Designing a minibinder against a Ruminococcus SLOG family protein

The target, a SLOG family protein from Ruminococcus: MRIAIVGSRNLTVSMETLEKVLPWYTDEILSGGARGIDSCAKQYAKMKNMKYIEYLPEYEKYGRSAPLVRNIKLIVDSPMVYAFWDGKSRGTKYVISNCRKMGIPCKVFLLIDDDYTEVTPLD

The starting design, a 68-residue minibinder: GGENEEEEEEMYMLDRDAMAALAKEAKQEFKSKELAAIIKEVEEEKDPKLFEEKFIRFLMLVRRLKNQ

A model of the two together, with the target as the first chain:
Amino acid sequence: MRIAIVGSRNLTVSMETLEKVLPWYTDEILSGGARGIDSCAKQYAKMKNMKYIEYLPEYEKYGRSAPLVRNIKLIVDSPMVYAFWDGKSRGTKYVISNCRKMGIPCKVFLLIDDDYTEVTPLD
Amino acid sequence: GGENEEEEEEMYMLDRDAMAALAKEAKQEFKSKELAAIIKEVEEEKDPKLFEEKFIRFLMLVRRLKNQ
């Protein structure tokens, strides 16, 4: 199953946490190619020998909308999204909100006291 | 609950040129009357709230077509 991993650029997540929360049947990781959580997703895919697909912003085509369009294309291709969020990142919030509006399954892990806790999507 | 409308306007507003590029890509990938119809609805919509709603419908259709 393909799983998109998204999250804040200022956060990291351990390989142990990813191993614990991701479904055992995961065989492909999609990521936005940014720093932080995206970099952890890349490391995890490499460690597990999973197929890894990176969605990079296309500034020549979309200008200042390029990061937004990249996130849209990522979630459109994703049957399931795992979001690691500090409660503040606007980019991660946008991804969560669009998944909700589109009916795309999205699990949200909020960083609380140095641990990630799965939370119910906000209204 | 707070509204974050200023933040959306500054950082995460999809402009019409990006929409047009996305629509062009979708038309090249899929031949669908439903797709052509929703793209027209989005391009003609002047109300920002209705534009977003129709854009979401466009994305949902693209996702469905990709999964066929």

The site is mostly helical. It combines the target's nonpolar L68, V69, I72, V76, M102 and I104 with the tyrosines Y62 and Y94 and the positively charged K61, R64, K73, R90 and K101. The binder meets it with helices 1 and 3. Every structure and outcome described here is computed, not measured.

1. Q: Binder A21, in helix 1, rests against target Y62. What does the replacement A21Q do? A: The variant is a better predicted binder and becomes the running best. Q21 still lies against Y62, which binder L22 now also reaches, while binder Y12 leaves target R90. The longer side chain may cover the aromatic ring more fully.

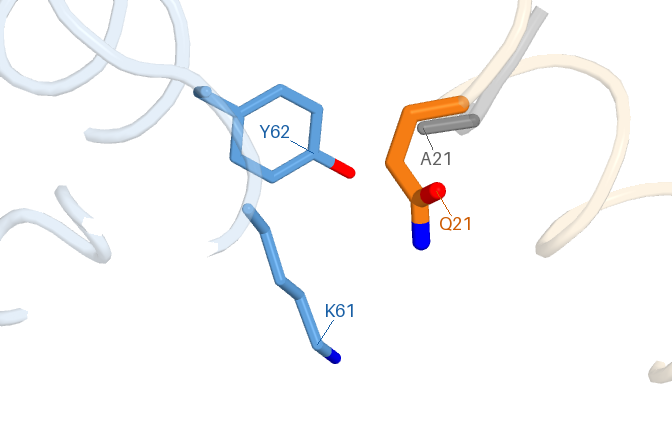
A21Q, with the old side chain in gray, the new one in orange, and target K61 and Y62 in blue. Here and below, any dashes link polar atoms that lie close in one sampled model; a bond that most other predictions lack is treated as absent in the text.

2. Q: Binder L22, in helix 1, touches target Y62 and V69. How does L22F fare? A: The modelled interface deteriorates, so leucine stays. F22 lies against target K73 instead, binder Y12 moves from target L68 to R90, and binder L59 loses target V76. The rigid ring probably fits poorly in the space that leucine occupies.

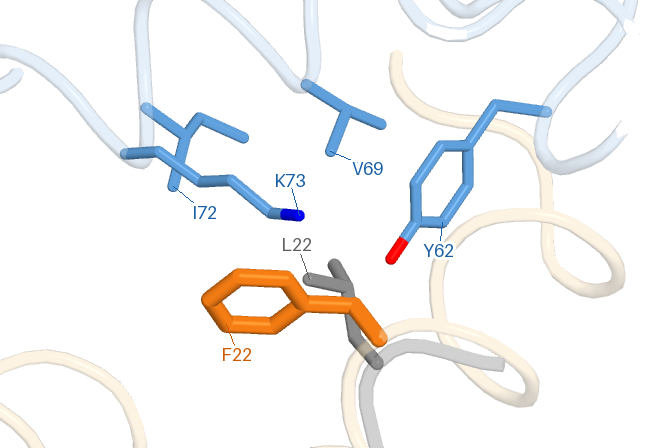
L22F with target Y62, V69, I72 and K73.

3. Q: Binder E6, in helix 1, only grazes target R90. What follows from E6V? A: Predicted binding is about the same, and the replacement is not kept. V6 makes no lasting contact with the target, and binder Y12 loses target L68. Position 6 seems to contribute little.

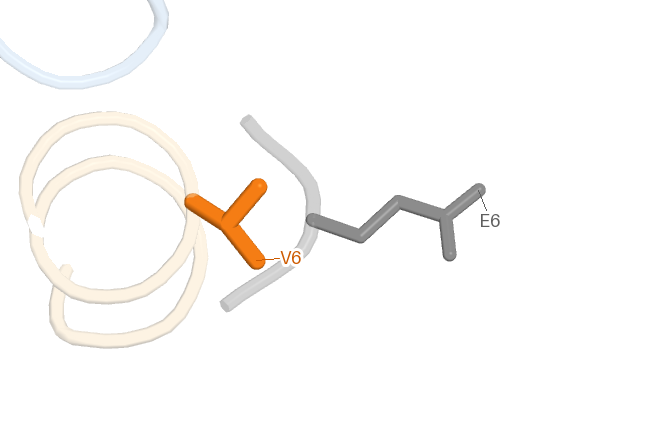
E6V, with the old binder laid onto the new pose and no target residue near enough to draw.

4. Q: Binder V62, in helix 3, brushes target V76. What happens with V62N? A: This is a far poorer predicted binder, and valine stays. N62 has no steady partner on the target, and the pose shifts. Binder Y12 and L14 lose target L68, binder D15 moves its hydrogen bond from target S65 to Y94, and binder L22 gains target I72 and K73. Valine's faint contact hardly explains so large a loss; polar asparagine may disturb the binder's own packing or its helix.

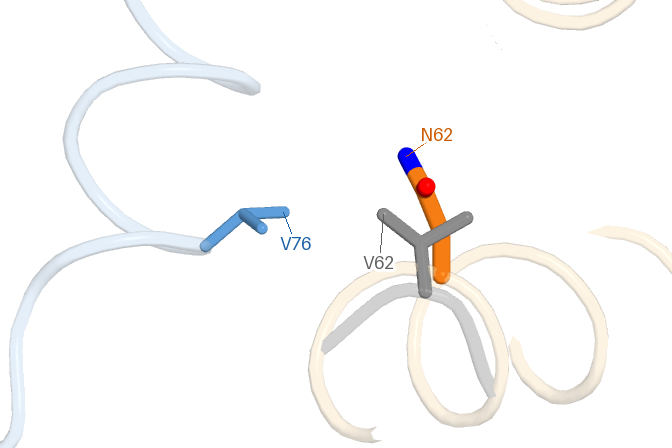
V62N beside target V76.

5. Q: Binder E25, in helix 1, forms salt bridges with target K61 and K73 and a hydrogen bond to Y62. What is the effect of E25K? A: The modelled interface deteriorates sharply, and the variant is dropped. K25 puts a positive charge close to both target lysines, so repulsion likely takes the place of attraction.

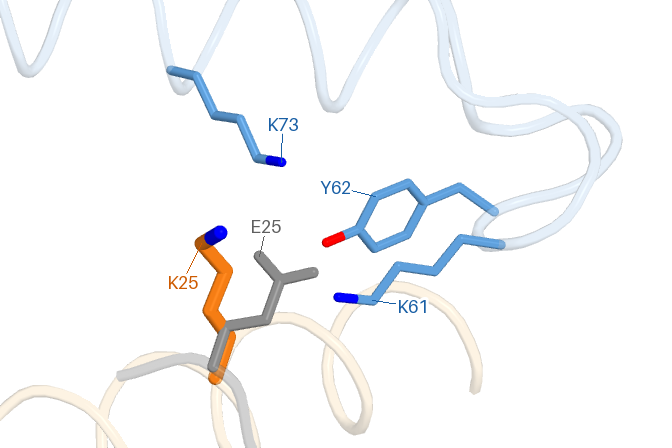
E25K with target K61, Y62 and K73.

6. Q: Binder E8, in helix 1, has no consistent contact with the target. How does E8D compare? A: The modelled interface is essentially unchanged, and E8 remains. D8 keeps the negative charge and just skims target R90, apparently too lightly to matter.

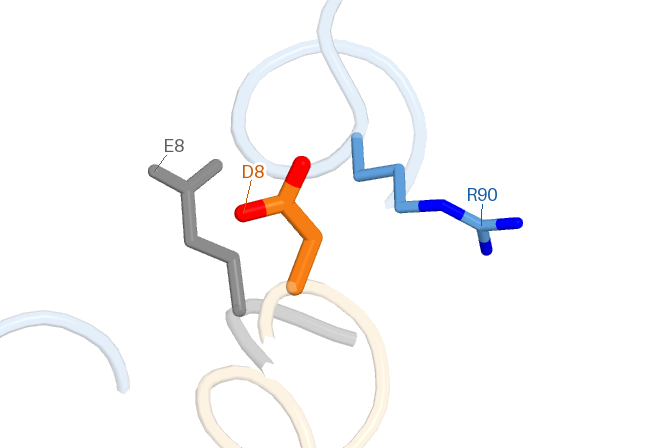
E8D beside target R90.

7. Q: Binder D15, in helix 1, hydrogen-bonds to target S65. What does D15H do? A: The modelled interface improves, and the running best now carries A21Q/D15H. H15 sits against target L68 and Y94 and hydrogen-bonds to Y94. The pose shifts: binder L14 gains target R64 and a backbone hydrogen bond to S65, binder Y12 and L14 leave L68, and binder L22 trades target Y62 for I72. Histidine probably suits this spot because its ring offers both a flat packing surface and polar nitrogens, though the rearrangement may contribute too.

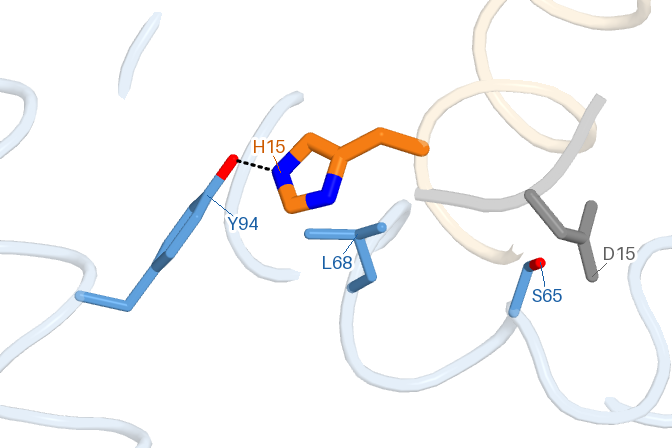
D15H with target S65, L68 and Y94.

8. Q: Binder R63, in helix 3, lies along target V76 and I104 and hydrogen-bonds to the backbone of S78. What comes of R63Y? A: The variant is a much poorer predicted binder and is set aside. Y63 keeps the same partners, including the hydrogen bond, and binder K66 adds packing against target D77. These contacts do not explain the loss, although a stiff ring may fit the target's loops less comfortably than flexible arginine.

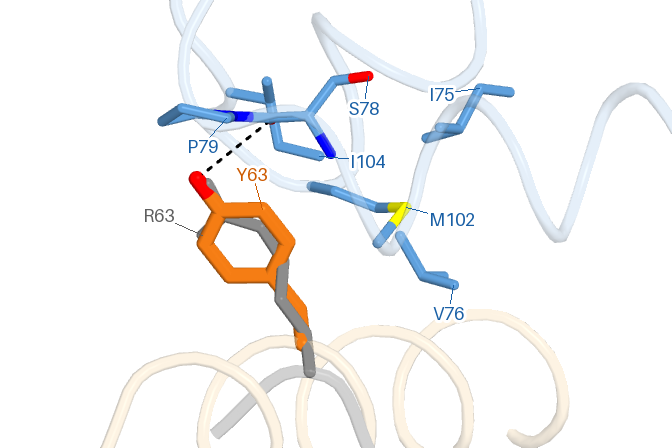
R63Y with target I75, V76, S78, P79, M102 and I104.

9. Q: Binder E7, in helix 1, makes a salt bridge with target R90. How does E7D fare? A: Predicted binding holds level, and the running best keeps E7. The shorter D7 no longer reaches the target reliably, which suggests that this salt bridge adds little.

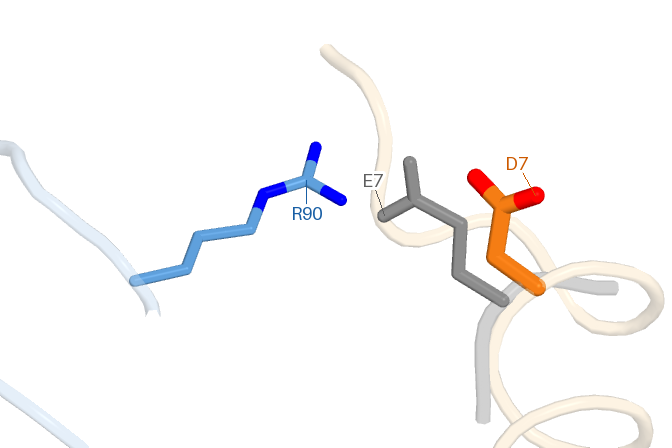
E7D beside target R90.

10. Q: Binder Q21 rests on target Y62. What happens with Q21E? A: The modelled interface is about as good as before, and glutamine stays. E21 also rests on Y62. The side chains are similar in shape, so packing seems to count for more here than charge.

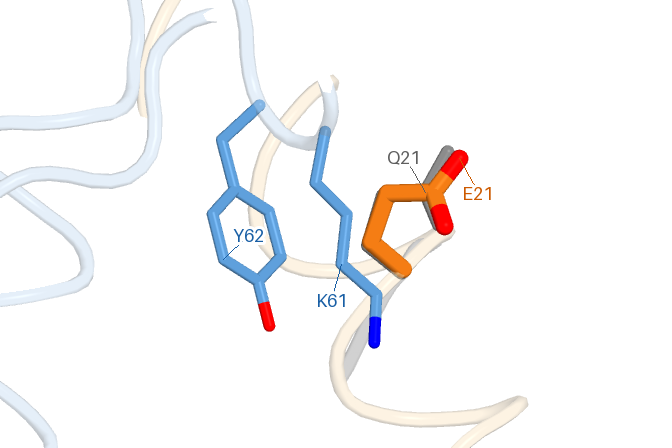
Q21E with target K61 and Y62.

11. Q: Binder E25 pairs with target K61 and K73, and both touches and hydrogen-bonds to Y62. What does E25A do? A: It gives a poorer predicted binder, so E25 is retained. A25 has no stable contact with the target. The loss is milder than with E25K, as expected if alanine removes the attraction without adding repulsion.

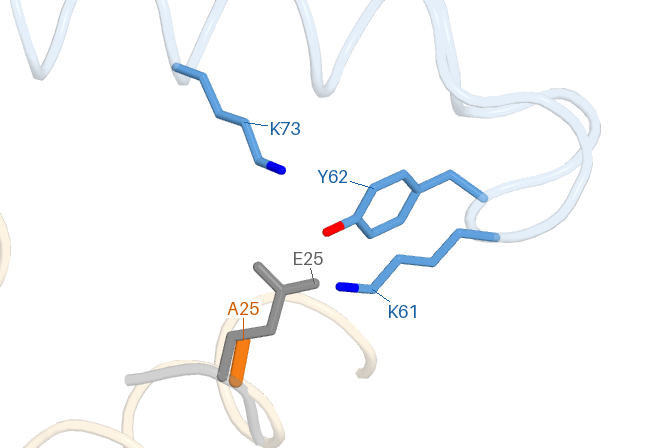
E25A with target K61, Y62 and K73.

12. Q: Binder E52, in helix 3, forms a salt bridge with target K101. What is the effect of E52Q? A: The variant is a comparable predicted binder and is not carried forward. Neutral Q52 makes no lasting target contact. The bridge may be worth little because water competes well for charged groups.

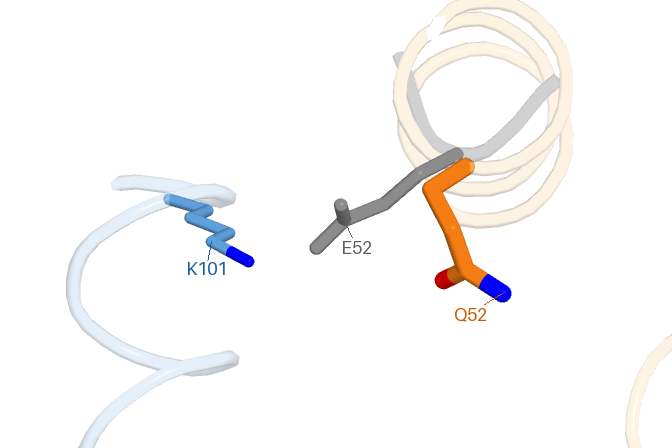
E52Q beside target K101.

13. Q: Binder L14, in helix 1, nestles against target R64 and S65, and its backbone hydrogen-bonds to S65. How does L14F compare? A: The modelled interface deteriorates greatly, and leucine remains. F14 touches target R64 and L68 but loses both the packing and the hydrogen bond at S65. The bulkier ring may keep the binder's backbone from approaching the serine.

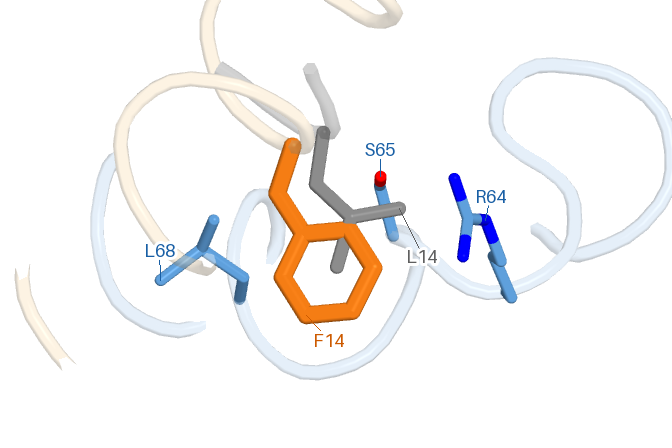
L14F with target R64, S65 and L68.

14. Q: Binder E10, in helix 1, has a salt bridge to target R64. What follows from E10M? A: There is no appreciable change in predicted binding, and E10 stays. M10 only grazes R64, so this charge pair also appears dispensable.

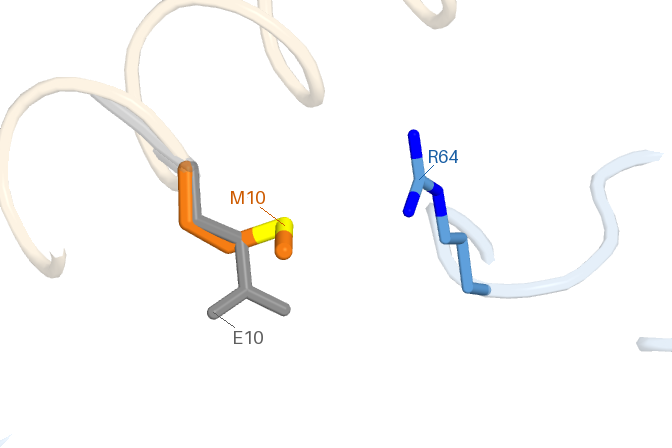
E10M beside target R64.

15. Q: Binder Q21 lies against the ring of target Y62. What does Q21Y do? A: The modelled interface neither improves nor deteriorates noticeably, so the running best stands. Y21 keeps the contact with Y62, and binder A18 gains target L68. Glutamine, glutamate and tyrosine perform alike, which suggests that this position mainly benefits from more reach than alanine has.

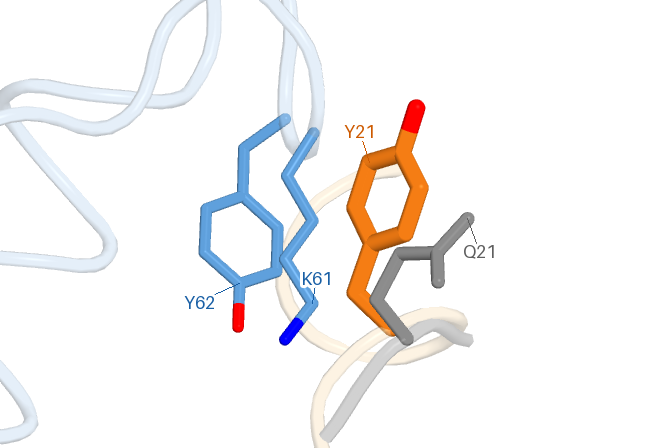
Q21Y with target K61 and Y62.

16. Q: Binder R63 spans target V76 and I104 and hydrogen-bonds to the S78 backbone. How does R63I fare? A: A far poorer predicted binder results, and arginine is kept. I63 touches target V76 and M102 but loses I104 and the hydrogen bond, while binder L59 loses V76. Tyrosine keeps that bond and also does badly, so arginine's advantage probably involves its length, flexibility or charge.

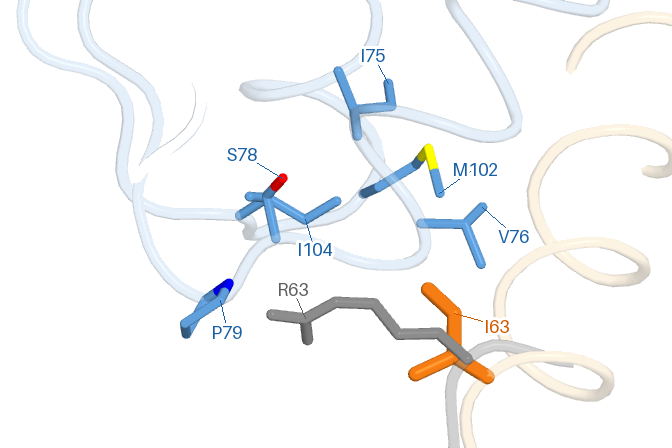
R63I with target I75, V76, S78, P79, M102 and I104.

17. Q: Binder L14 contacts target R64 and S65, with a hydrogen bond from its backbone to S65. What happens with L14W? A: The modelled interface deteriorates, and the variant is dropped. W14 only skims target R64, S65 and L68, and the hydrogen bond is gone. Both aromatic replacements seem too bulky for a close approach, though the contacts do not show why the larger tryptophan costs less than phenylalanine.

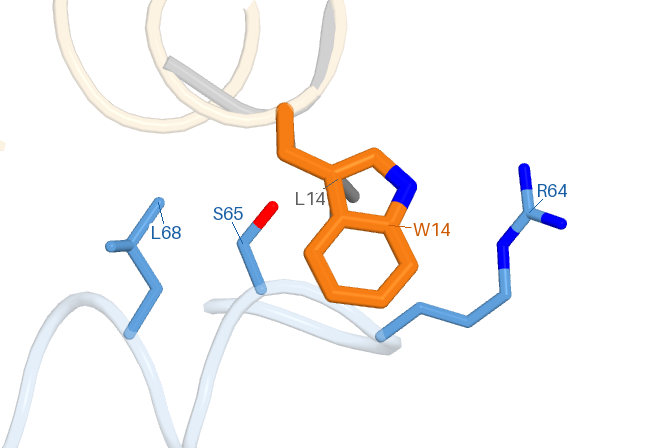
L14W with target R64, S65 and L68.

18. Q: In the running best, binder L22 sits against target I72. What is the effect of L22A? A: The variant is a much poorer predicted binder, so leucine stays. A22 falls out of steady contact with the target and binder L59 loses target V76, although binder D17 gains a hydrogen bond to target S65. Alanine likely leaves a gap in the nonpolar packing. Together with L22F, this points to a need for leucine's size and shape.

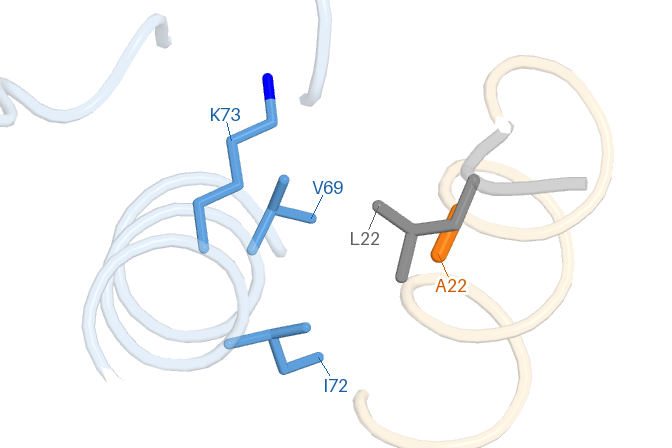
L22A with target V69, I72 and K73.

The best design overall is A21Q/D15H. It is a far better predicted binder than the starting design, and its interface is modelled with confidence.

Its sequence: GGENEEEEEEMYMLHRDAMAQLAKEAKQEFKSKELAAIIKEVEEEKDPKLFEEKFIRFLMLVRRLKNQ

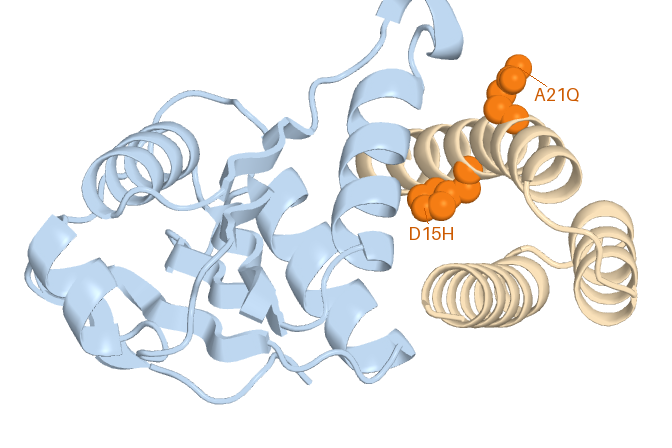
The whole final complex, with the target in pale blue, the binder in pale orange, and the side chains changed by A21Q/D15H as orange spheres.

On binder helix 1, the predictions favor leucine at 14, close to target R64 and S65, and histidine at 15, where a polar ring can meet target L68 and Y94. They favor a side chain longer than alanine at 21, against target Y62, and a medium-sized aliphatic one at 22, against target I72. At 25 they favor glutamate, whose negative charge complements target K61 and K73.

On binder helix 3, they favor valine over asparagine at 62, and arginine at 63 to reach target V76, I104 and the S78 backbone. Binder F55, I56, L59 and M60 together cover target I72, V76 and M102, and binder K66 pairs with target D77, but no variant tests these positions.

Binder positions 6 and 8 tolerate the replacements tried, and the salt bridges from binder E7, E10 and E52 can each be lost singly with little predicted effect. The predictions argue against phenylalanine or tryptophan at 14, phenylalanine or alanine at 22, removing or reversing the charge at 25, asparagine at 62, and tyrosine or isoleucine at 63.